Designing an antibody against a DUF192 domain-containing protein

The target was a DUF192 domain-containing protein from a Latescibacteria bacterium.

Target sequence: MSVHNKTRGTMLAKHLLTLNSNTYSTLRSLNRAGIPKNCALWIAPCRAIYTVGLKKTVDIAFLNRHGRVVSLYRNFPPDCIADSASGAVSAVELPPDALSESDTDVGDTIELDPT

Starting antibody Fv, numbered sequentially along each chain: VH: QVQLQESGPGLVKPSETLSLTCTVSGGSINSPKSYWGWIRQPPGKGLEWIGSILNGEIANYNPSLKSRVTISVDTSKNQFSLKMNSMTAADTAVYYCARGSAKSLSPGVYRIRNDFDYWGQGTLVTVSS VL: QSALTQPPSVSGAPGQRVAISCTGSSALIGKDNSVHWYQQLPRTAPKLLIYGNNKRPSGVPDRFSGSQSGTSASLVITGLQPEDEADYFCQSSDRSLGARVFGTGTKVTVL

Here is the predicted structure of the unmutated complex.
């Protein structure tokens, strides 16, 4: 399953990481290398994003129920909390620079594509 | 103003499981910017961090205690709890619950501080046959 | 895991300056770690005294100050008063493990 910016016609990630994988827990709680290149983690419902234990920055997009970006953070620092914006119901965590490389900005529509 | 109160048995037999509860008042346990911890102090000795939990989901434990400790949150009761298995005389201590908060860096961005700014009064747990 | 080492005791007369050291490995005290300090009066819970190396919570007198340099941190009490007689603990965290580590503690005696 891949993650696409429908508005820009770009790809954010080739692979969606599963929530039942220990990979995310290892990356978040044990200060591992962060989200792998070309991967994304989708989180729903989302109150906040926690970067506790990461060694690298991450990109974050908060989405409303229609998949529209309502807020984002580029190169979000480790050991921090990104607060969810009003209207956000989910978030996508990405490796650093994935938002800028896909030309993603607030108001863009994000889509999951089964591949 | 946030207040914390420990509750649980004052006496535990060797090899049994300790269960303590911390009741939070004047604030929500479900705050995404707060973390909740357990610290203990053997009589006449120093402080030992047992573990803490962030967002009810992200728990970290003292490596020397990790195999026998679980921290959990009950949001409906505004409480968090400590379970410690296989108690011995060396576990006799005053047990404290505590809260820490994140620091705002900019709108929507908060940094974990890693300190504890509010503490309960503590409860003595004695391990004896 | 590494420990945070403090002197077991320090003393001073009223009005004097005392300093308490806290030393540890670079994993515990360094550029990316903050040191916090707690005061524990007899038979009471610890109270946060200094956080983030050098910041005072509301209500803590300015005669308490903290600093950090290299792998060492220091708590300084100027104008020592009888009510400062207490145990003092430093605390940091091992960022890679998410573990909090308390120092060995220092008893301050006011002569």
């Amino acid at each position: 399953m891949s993650v696409h910016n429908k508005t820009r016609g770009t790809m954010l990630a080739k692979h969606l990481l599963t929530l039942n994988s220990n990979t995310y827990s290892t990356l978040r709680s044990l200060n591992r290398a962060g989200i792998p290149k070309n991967c994304a983690l989708w989180i729903a419902p989302c109150r906040a994003i926690y970067t506790v234990g990461l060694k690298k920055t991450v990109d974050i997009a908060f989405l409303n129920r229609h998949g529209r970006v309502v807020s984002l953070y580029r190169n979000f620092p480790p050991d921090c909390i990104a607060d969810s914006a009003s209207g956000a119901v989910s978030a996508v965590e990405l490796p650093p620079d994935a938002l800028s490389e896909s030309d993603t900005d607030v108001g863009d529509t994000i889509e999951l594509d089964p591949t | 103003q946030v207040q914390l109160q420990e509750s649980g048995p004052g006496l535990v037999k060797p090899s049994e499981t300790l269960s303590l509860t911390c009741t939070v008042s004047g604030g929500s346990i479900n705050s995404p910017k707060s973390y909740w911890g357990w610290i203990r102090q053997p009589p006449g000795k120093g402080l030992e961090w047992i573990g803490s939990i962030l967002n009810g989901e992200i728990a970290n434990y003292n490596p020397s205690l990790k195999s026998r400790v679980t921290i959990s949150v009950d949001t409906s009761k505004n409480q968090f709890s400590l379970k410690m298995n296989s108690m011995t005389a060396a576990d006799t201590a005053v047990y404290y619950c505590a809260r820490g908060s994140a620091k705002s860096l900019s709108p929507g961005v908060y940094r974990i501080r890693n300190d504890f700014d509010y503490w309960g009064q503590g409860t003595l747990v004695t391990v004896s046959s | 895991q590494s420990a945070l080492t403090q002197p077991p005791s320090v003393s001073g007369a009223p009005g004097q300056r005392v300093a308490i050291s806290c030393t540890g490995s670079s994993a515990l005290i360094g550029k990316d770690n903050s040191v916090h300090w707690y005061q524990q009066l007899p038979r009471t819970a610890p109270k946060l005294l200094i956080y983030g190396n050098n910041k005072r919570p509301s209500g803590v007198p300015d005669r308490f100050s903290g600093s950090q340099s290299g792998t060492s941190a220091s708590l300084v009490i100027t104008g020592l008063q009888p009510e400062d007689e207490a145990d003092y603990f430093c605390q940091s965290s091992d960022r890679s493990l998410g573990a909090r580590v308390f120092g060995t503690g220092t008893k301050v005696t006011v002569l």

All structures and binding effects here were computed, not measured.

Mutant 1. In our computational screen, light p.Arg95Tyr + light p.Ser96Pro was predicted to weaken binding. Light Arg95, in CDR-L3, had formed a salt bridge with target Asp79 and a hydrogen bond to the target's Leu54 backbone. The uncharged tyrosine kept neither, and the proline only grazed target Arg32. Losing arginine's polar contacts was the likeliest cost.

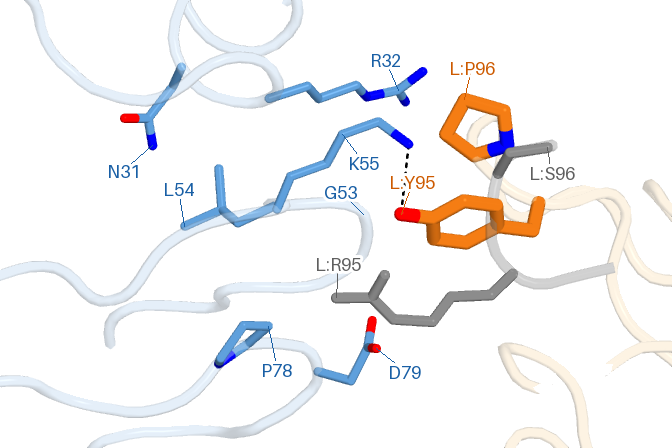
Light p.Arg95Tyr + light p.Ser96Pro near target Arg32, Leu54 and Asp79, with old side chains gray, new ones orange and target residues blue. Dashes in these pictures mark polar contacts in a single prediction; a bond that most other predictions lack is treated as absent in the text.

Mutant 2. Next came heavy p.Ile112Leu + light p.Ser96Tyr, which hurt predicted binding. Heavy Ile112, in CDR-H3, had nestled against target Val52, Asp79 and Ile81, bonding backbone to backbone with Asp79. Leucine kept only the Ile81 contact. The tyrosine reached target Arg32, but the antibody shifted position, and either swap could have been responsible.

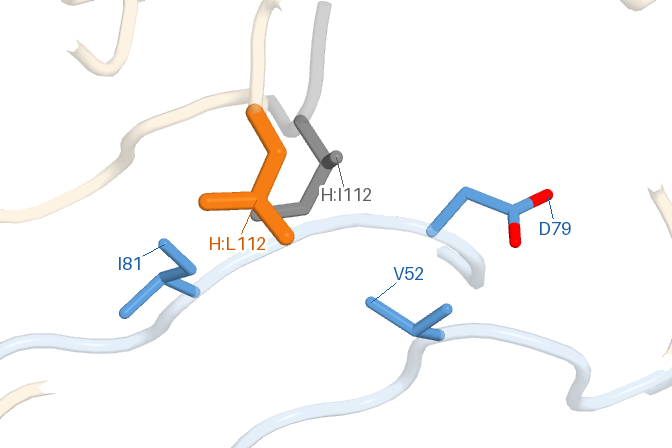
Heavy p.Ile112Leu with target Val52, Asp79 and Ile81.

Mutant 3. With heavy p.Asn30Gly + heavy p.Leu54His, binding was expected to decrease relative to the parent. Heavy position 30 made no lasting contact either way. In CDR-H2, histidine kept leucine's contact with target Tyr50 and added target Ile81, while heavy Lys33 lost its salt bridge to target Asp83. The contacts gave no clear cause.

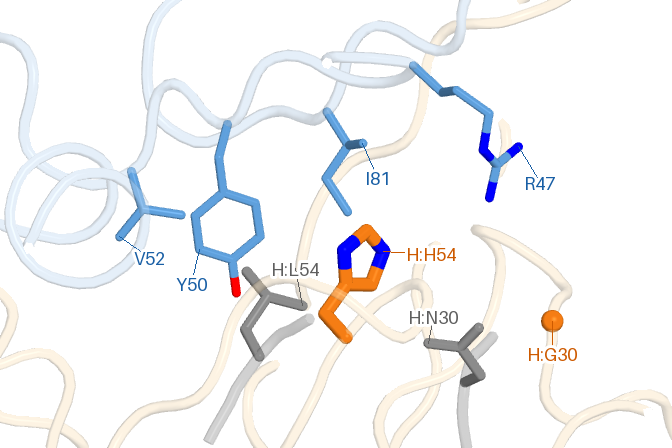
Heavy p.Asn30Gly + heavy p.Leu54His with target Arg47, Tyr50 and Ile81.

Mutant 4. After heavy p.Pro32Ile + heavy p.Gly108Asn, predicted affinity was much higher, and this mutant became the parent. In CDR-H1, isoleucine traded proline's backbone hydrogen bond to target Tyr50 for packing against target Ile81 and Asp83. In CDR-H3, asparagine gave up glycine's bond to target Tyr73, kept the backbone pairing with Asp83 and also leaned against that residue. Heavy Glu57 gained a hydrogen bond to Tyr50. Fuller packing around Asp83 may have outweighed the Lys33 salt bridge, which was lost here too, though neither swap was tested alone.

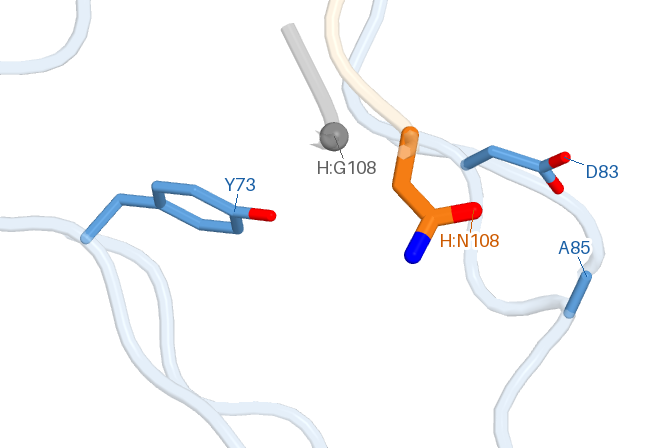
Heavy p.Gly108Asn with target Tyr73, Asp83 and Ala85.

Mutant 5. For modelled binding, heavy p.Ala59Asn + heavy p.Leu105Trp was detrimental. Heavy Ala59 had made a backbone hydrogen bond to Ser29 on a target helix, and heavy Leu105 had brushed target Cys80. Neither larger replacement held a contact, so the added bulk apparently bought nothing.

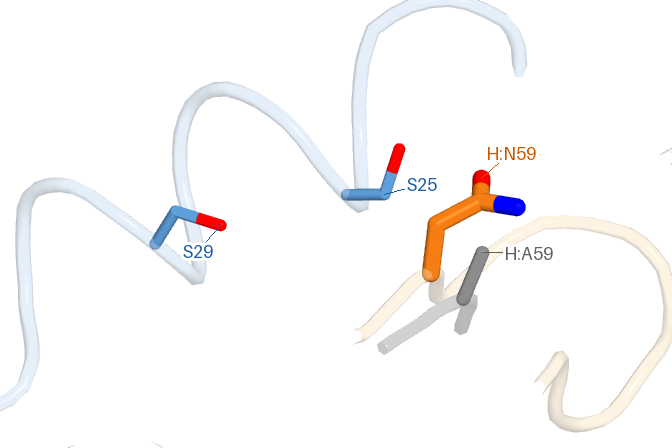
Heavy p.Ala59Asn with target Ser25 and Ser29.

Mutant 6. The pair heavy p.Asn108Ile + heavy p.Tyr110Met was predicted to weaken binding sharply. Both CDR-H3 positions kept their backbone bonds, to target Asp83 and Ile81 respectively, and isoleucine still rested against Asp83. The contacts did not explain so large a drop.

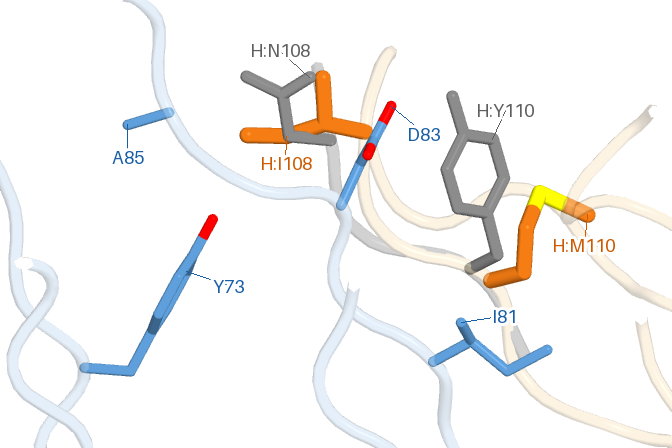
Heavy p.Asn108Ile + heavy p.Tyr110Met with target Tyr73, Ile81 and Asp83.

Mutant 7. Then came heavy p.Asn108Thr + light p.Arg95Ala, which hurt computed binding. Threonine kept the backbone bond to target Asp83 and exchanged packing there for a hydrogen bond to target Tyr73. Alanine, short and uncharged, could not replace arginine's links to target Asp79 and Leu54, echoing mutant 1.

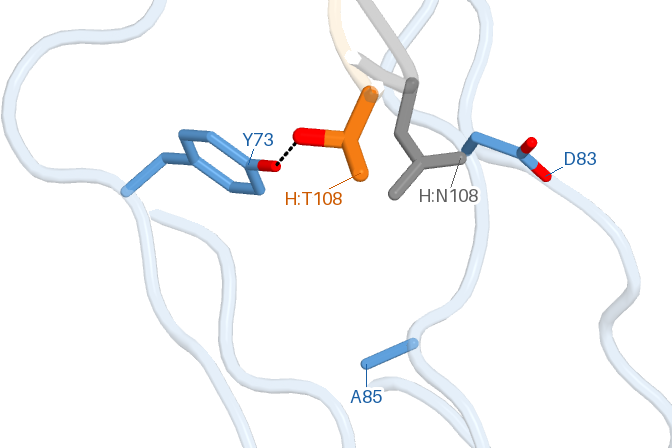
Heavy p.Asn108Thr with target Tyr73, Asp83 and Ala85.

Mutant 8. With heavy p.Glu57Thr + heavy p.Ile58Gln, binding was expected to fall below the parent's. Heavy Glu57 had formed a salt bridge with target Arg47 and hydrogen bonds to target Ser25 and Tyr50; threonine kept only the Ser25 bond. Heavy Ile58 had sat against target Ser25, Arg28 and Tyr50, which glutamine merely skimmed. CDR-H2 thus gave up both a charge pair and nonpolar packing.

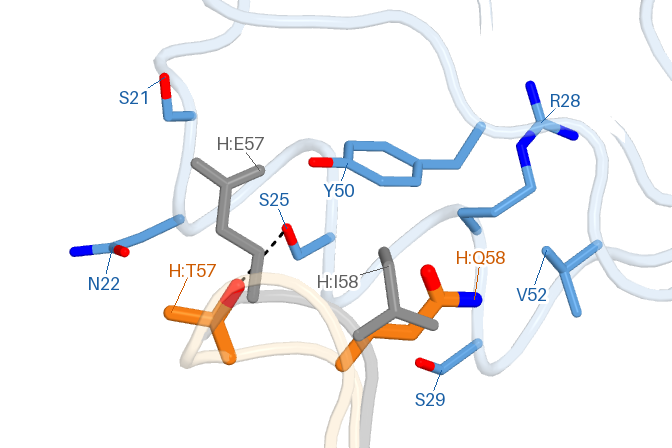
Heavy p.Glu57Thr + heavy p.Ile58Gln with target Ser25, Arg28 and Tyr50.

Mutant 9. After heavy p.Ile58Gln + heavy p.Asn60Tyr, predicted affinity was lower. Glutamine held on to target Ser25 but not Arg28 or Tyr50. Tyrosine reached target Val52, where asparagine had only grazed target Ser29. Together with mutant 8, this suggested that heavy position 58 preferred a hydrophobic side chain.

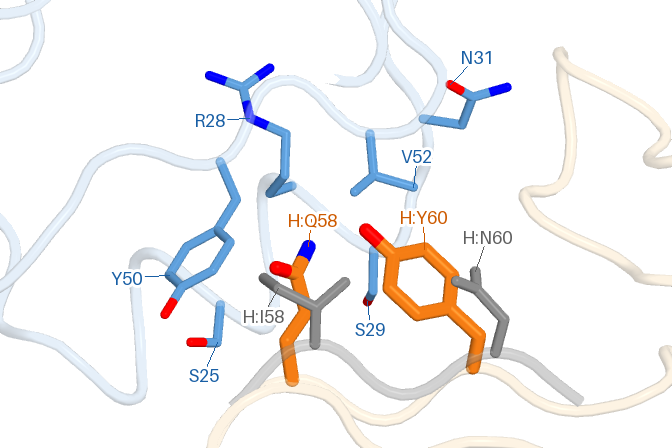
Heavy p.Ile58Gln + heavy p.Asn60Tyr with target Ser25, Arg28, Tyr50 and Val52.

Mutant 10. In the predictions, heavy p.Leu105Phe + heavy p.Val109Ile was strongly detrimental. Phenylalanine made firmer contact with target Cys80, and isoleucine lay against target Tyr73 and Phe76 as valine had. Larger side chains may have strained CDR-H3, but the contacts alone did not account for the loss.

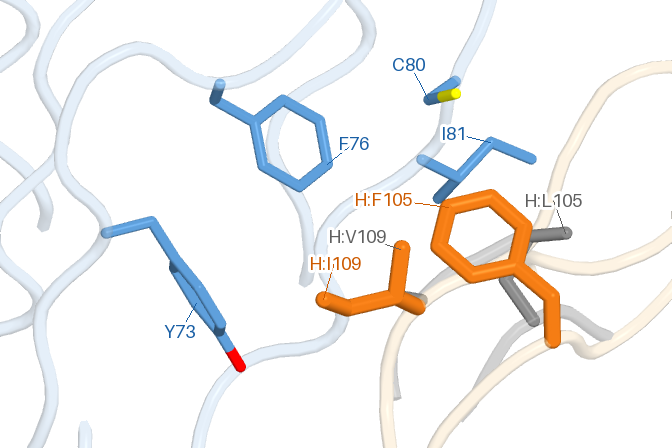
Heavy p.Leu105Phe + heavy p.Val109Ile with target Tyr73, Phe76 and Cys80.

Mutant 11. Our screen predicted that heavy p.Asn55Gly + light p.Ser96Asp would leave binding about unchanged, so the parent stayed. Heavy Asn55 had hydrogen-bonded to target Arg47 and Tyr50. Glycine let go of Tyr50 but bonded to Arg47 through its backbone, while the aspartate just reached target Lys55. The asparagine side chain seemed dispensable.

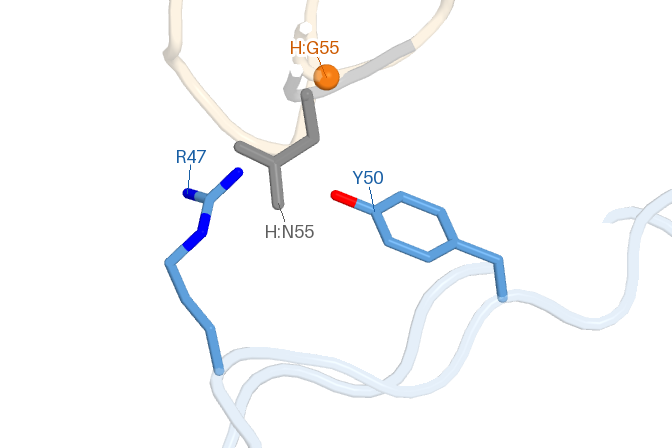
Heavy p.Asn55Gly with target Arg47 and Tyr50.

Mutant 12. Next was heavy p.Pro107Asn + heavy p.Arg111Tyr, which badly hurt modelled binding. Heavy position 107 stayed at the fringe of target Tyr73. Tyrosine kept arginine's contact with target Cys80 and added target Asp79. The cost may have come from losing proline's rigidity or a positive charge near that acidic residue.

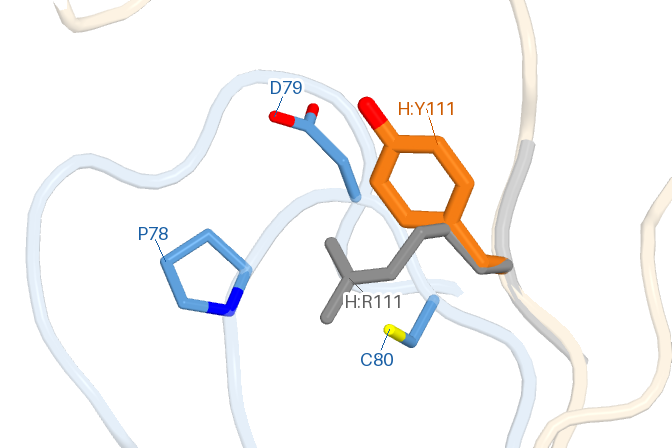
Heavy p.Arg111Tyr with target Pro78, Asp79 and Cys80.

Mutant 13. With heavy p.Tyr110Met + light p.Leu97Pro, binding was expected to drop far below the parent's. Methionine again kept the backbone bond to target Ile81, and light position 97 stayed clear of the target. Both mutants carrying this methionine fared very poorly, hinting that the tyrosine ring supported the loop, although each had a second swap.

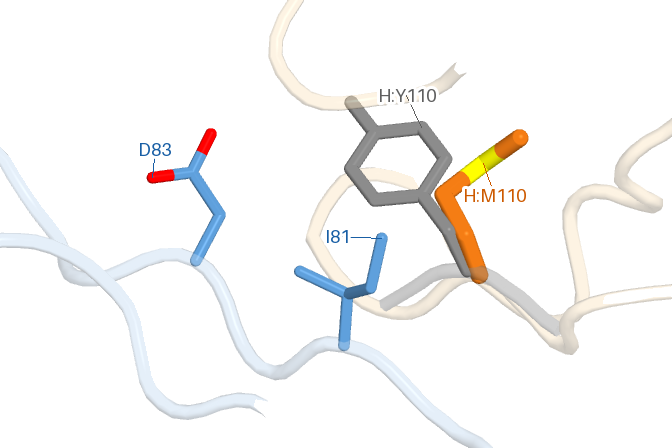
Heavy p.Tyr110Met with target Ile81 and Asp83.

Mutant 14. After heavy p.Asn55Lys + heavy p.Arg111Tyr, computed affinity was much lower. Lysine still lay against target Tyr50 but lost asparagine's hydrogen bonds and brought a positive charge near target Arg47. Tyrosine kept the contact with target Cys80. It was also the swap shared with mutant 12, which cast suspicion on it without isolating it.

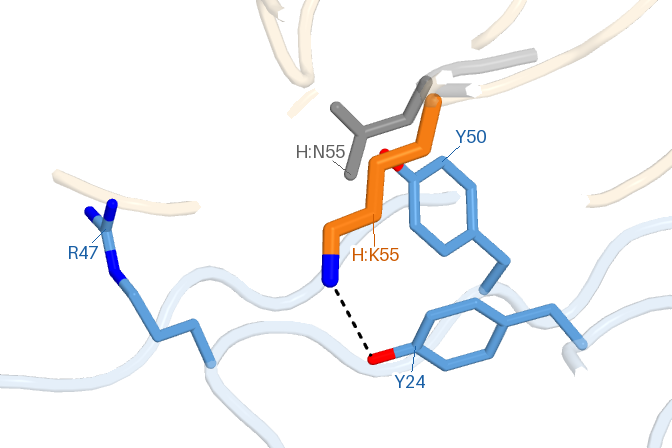
Heavy p.Asn55Lys with target Tyr24, Arg47 and Tyr50.

Mutant 15. For predicted binding, heavy p.Glu57Asn + light p.Arg95Thr was detrimental. Asparagine only brushed target Asn22 and Ser25, and threonine made no lasting contact. These neutral replacements removed the salt bridges to target Arg47 and Asp79, which probably explained the decline.

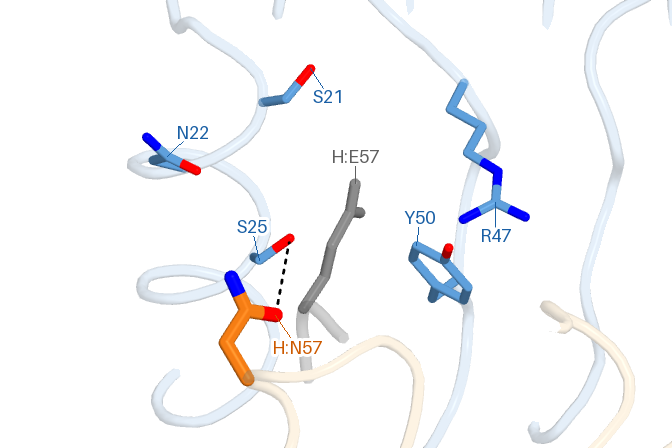
Heavy p.Glu57Asn with target Ser25, Arg47 and Tyr50.

Mutant 16. In our screen, heavy p.Asn55Gly + light p.Gly98Leu was predicted to strengthen binding, and both swaps were kept. Heavy Gly55 again bonded to target Arg47 through its backbone. Light Gly98 had made no lasting contact, whereas leucine settled against target Ser29, Arg32 and Val52. Heavy Ile32 moved from target Ile81 to Arg47 and Ala48. Since the heavy glycine had been part of a neutral pair in mutant 11, the leucine's new packing was the likelier source of the gain.

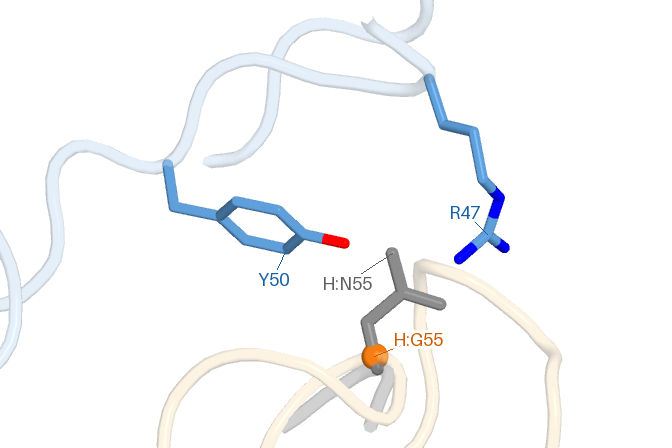
Heavy p.Asn55Gly with target Arg47 and Tyr50.

Mutant 16 was the best design overall, with a confidently modelled interface and predicted binding far better than the start. It carried heavy p.Pro32Ile + heavy p.Asn55Gly + heavy p.Gly108Asn + light p.Gly98Leu.

Final sequence: VH: QVQLQESGPGLVKPSETLSLTCTVSGGSINSIKSYWGWIRQPPGKGLEWIGSILGGEIANYNPSLKSRVTISVDTSKNQFSLKMNSMTAADTAVYYCARGSAKSLSPNVYRIRNDFDYWGQGTLVTVSS VL: QSALTQPPSVSGAPGQRVAISCTGSSALIGKDNSVHWYQQLPRTAPKLLIYGNNKRPSGVPDRFSGSQSGTSASLVITGLQPEDEADYFCQSSDRSLLARVFGTGTKVTVL

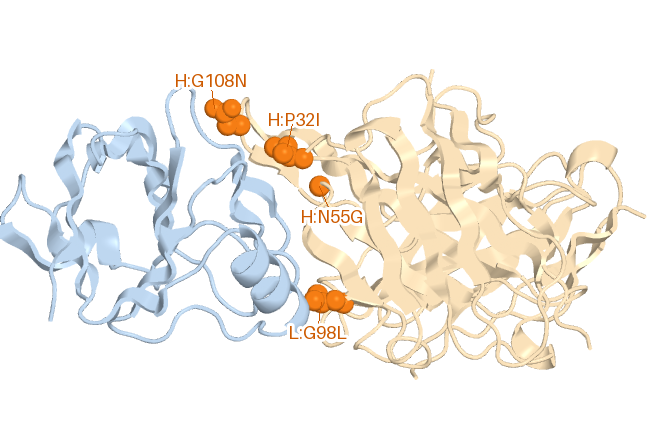
The final complex, with the target pale blue, the antibody pale orange and side chains that differ from the start as orange spheres.

For this target, the predictions favored a CDR-H3 that paired its backbone with target Asp79, Ile81 and Asp83. Along that stretch they preferred heavy Asn108 against Asp83, compact Val109 against the target's Tyr73 and Phe76 rings, aromatic Tyr110, charged Arg111 and branched Ile112. They also favored opposite charges, with light Arg95 facing target Asp79 and heavy Glu57 facing target Arg47.

Hydrophobic side chains supplied much of the remaining contact: heavy Ile32 by target Ala48 and Asp83, heavy Leu54 and Ile58 on target Tyr50, and light Leu98 by target Ser29, Arg32 and Val52. Glycine sufficed at heavy position 55.

Because swaps came in pairs, these preferences remained inferences. The predictions argued against neutralizing light Arg95 or heavy Glu57, putting glutamine at heavy 58 or lysine at heavy 55, adding aromatic bulk at heavy 105, and altering heavy 109 to 112, even when the contacts looked intact.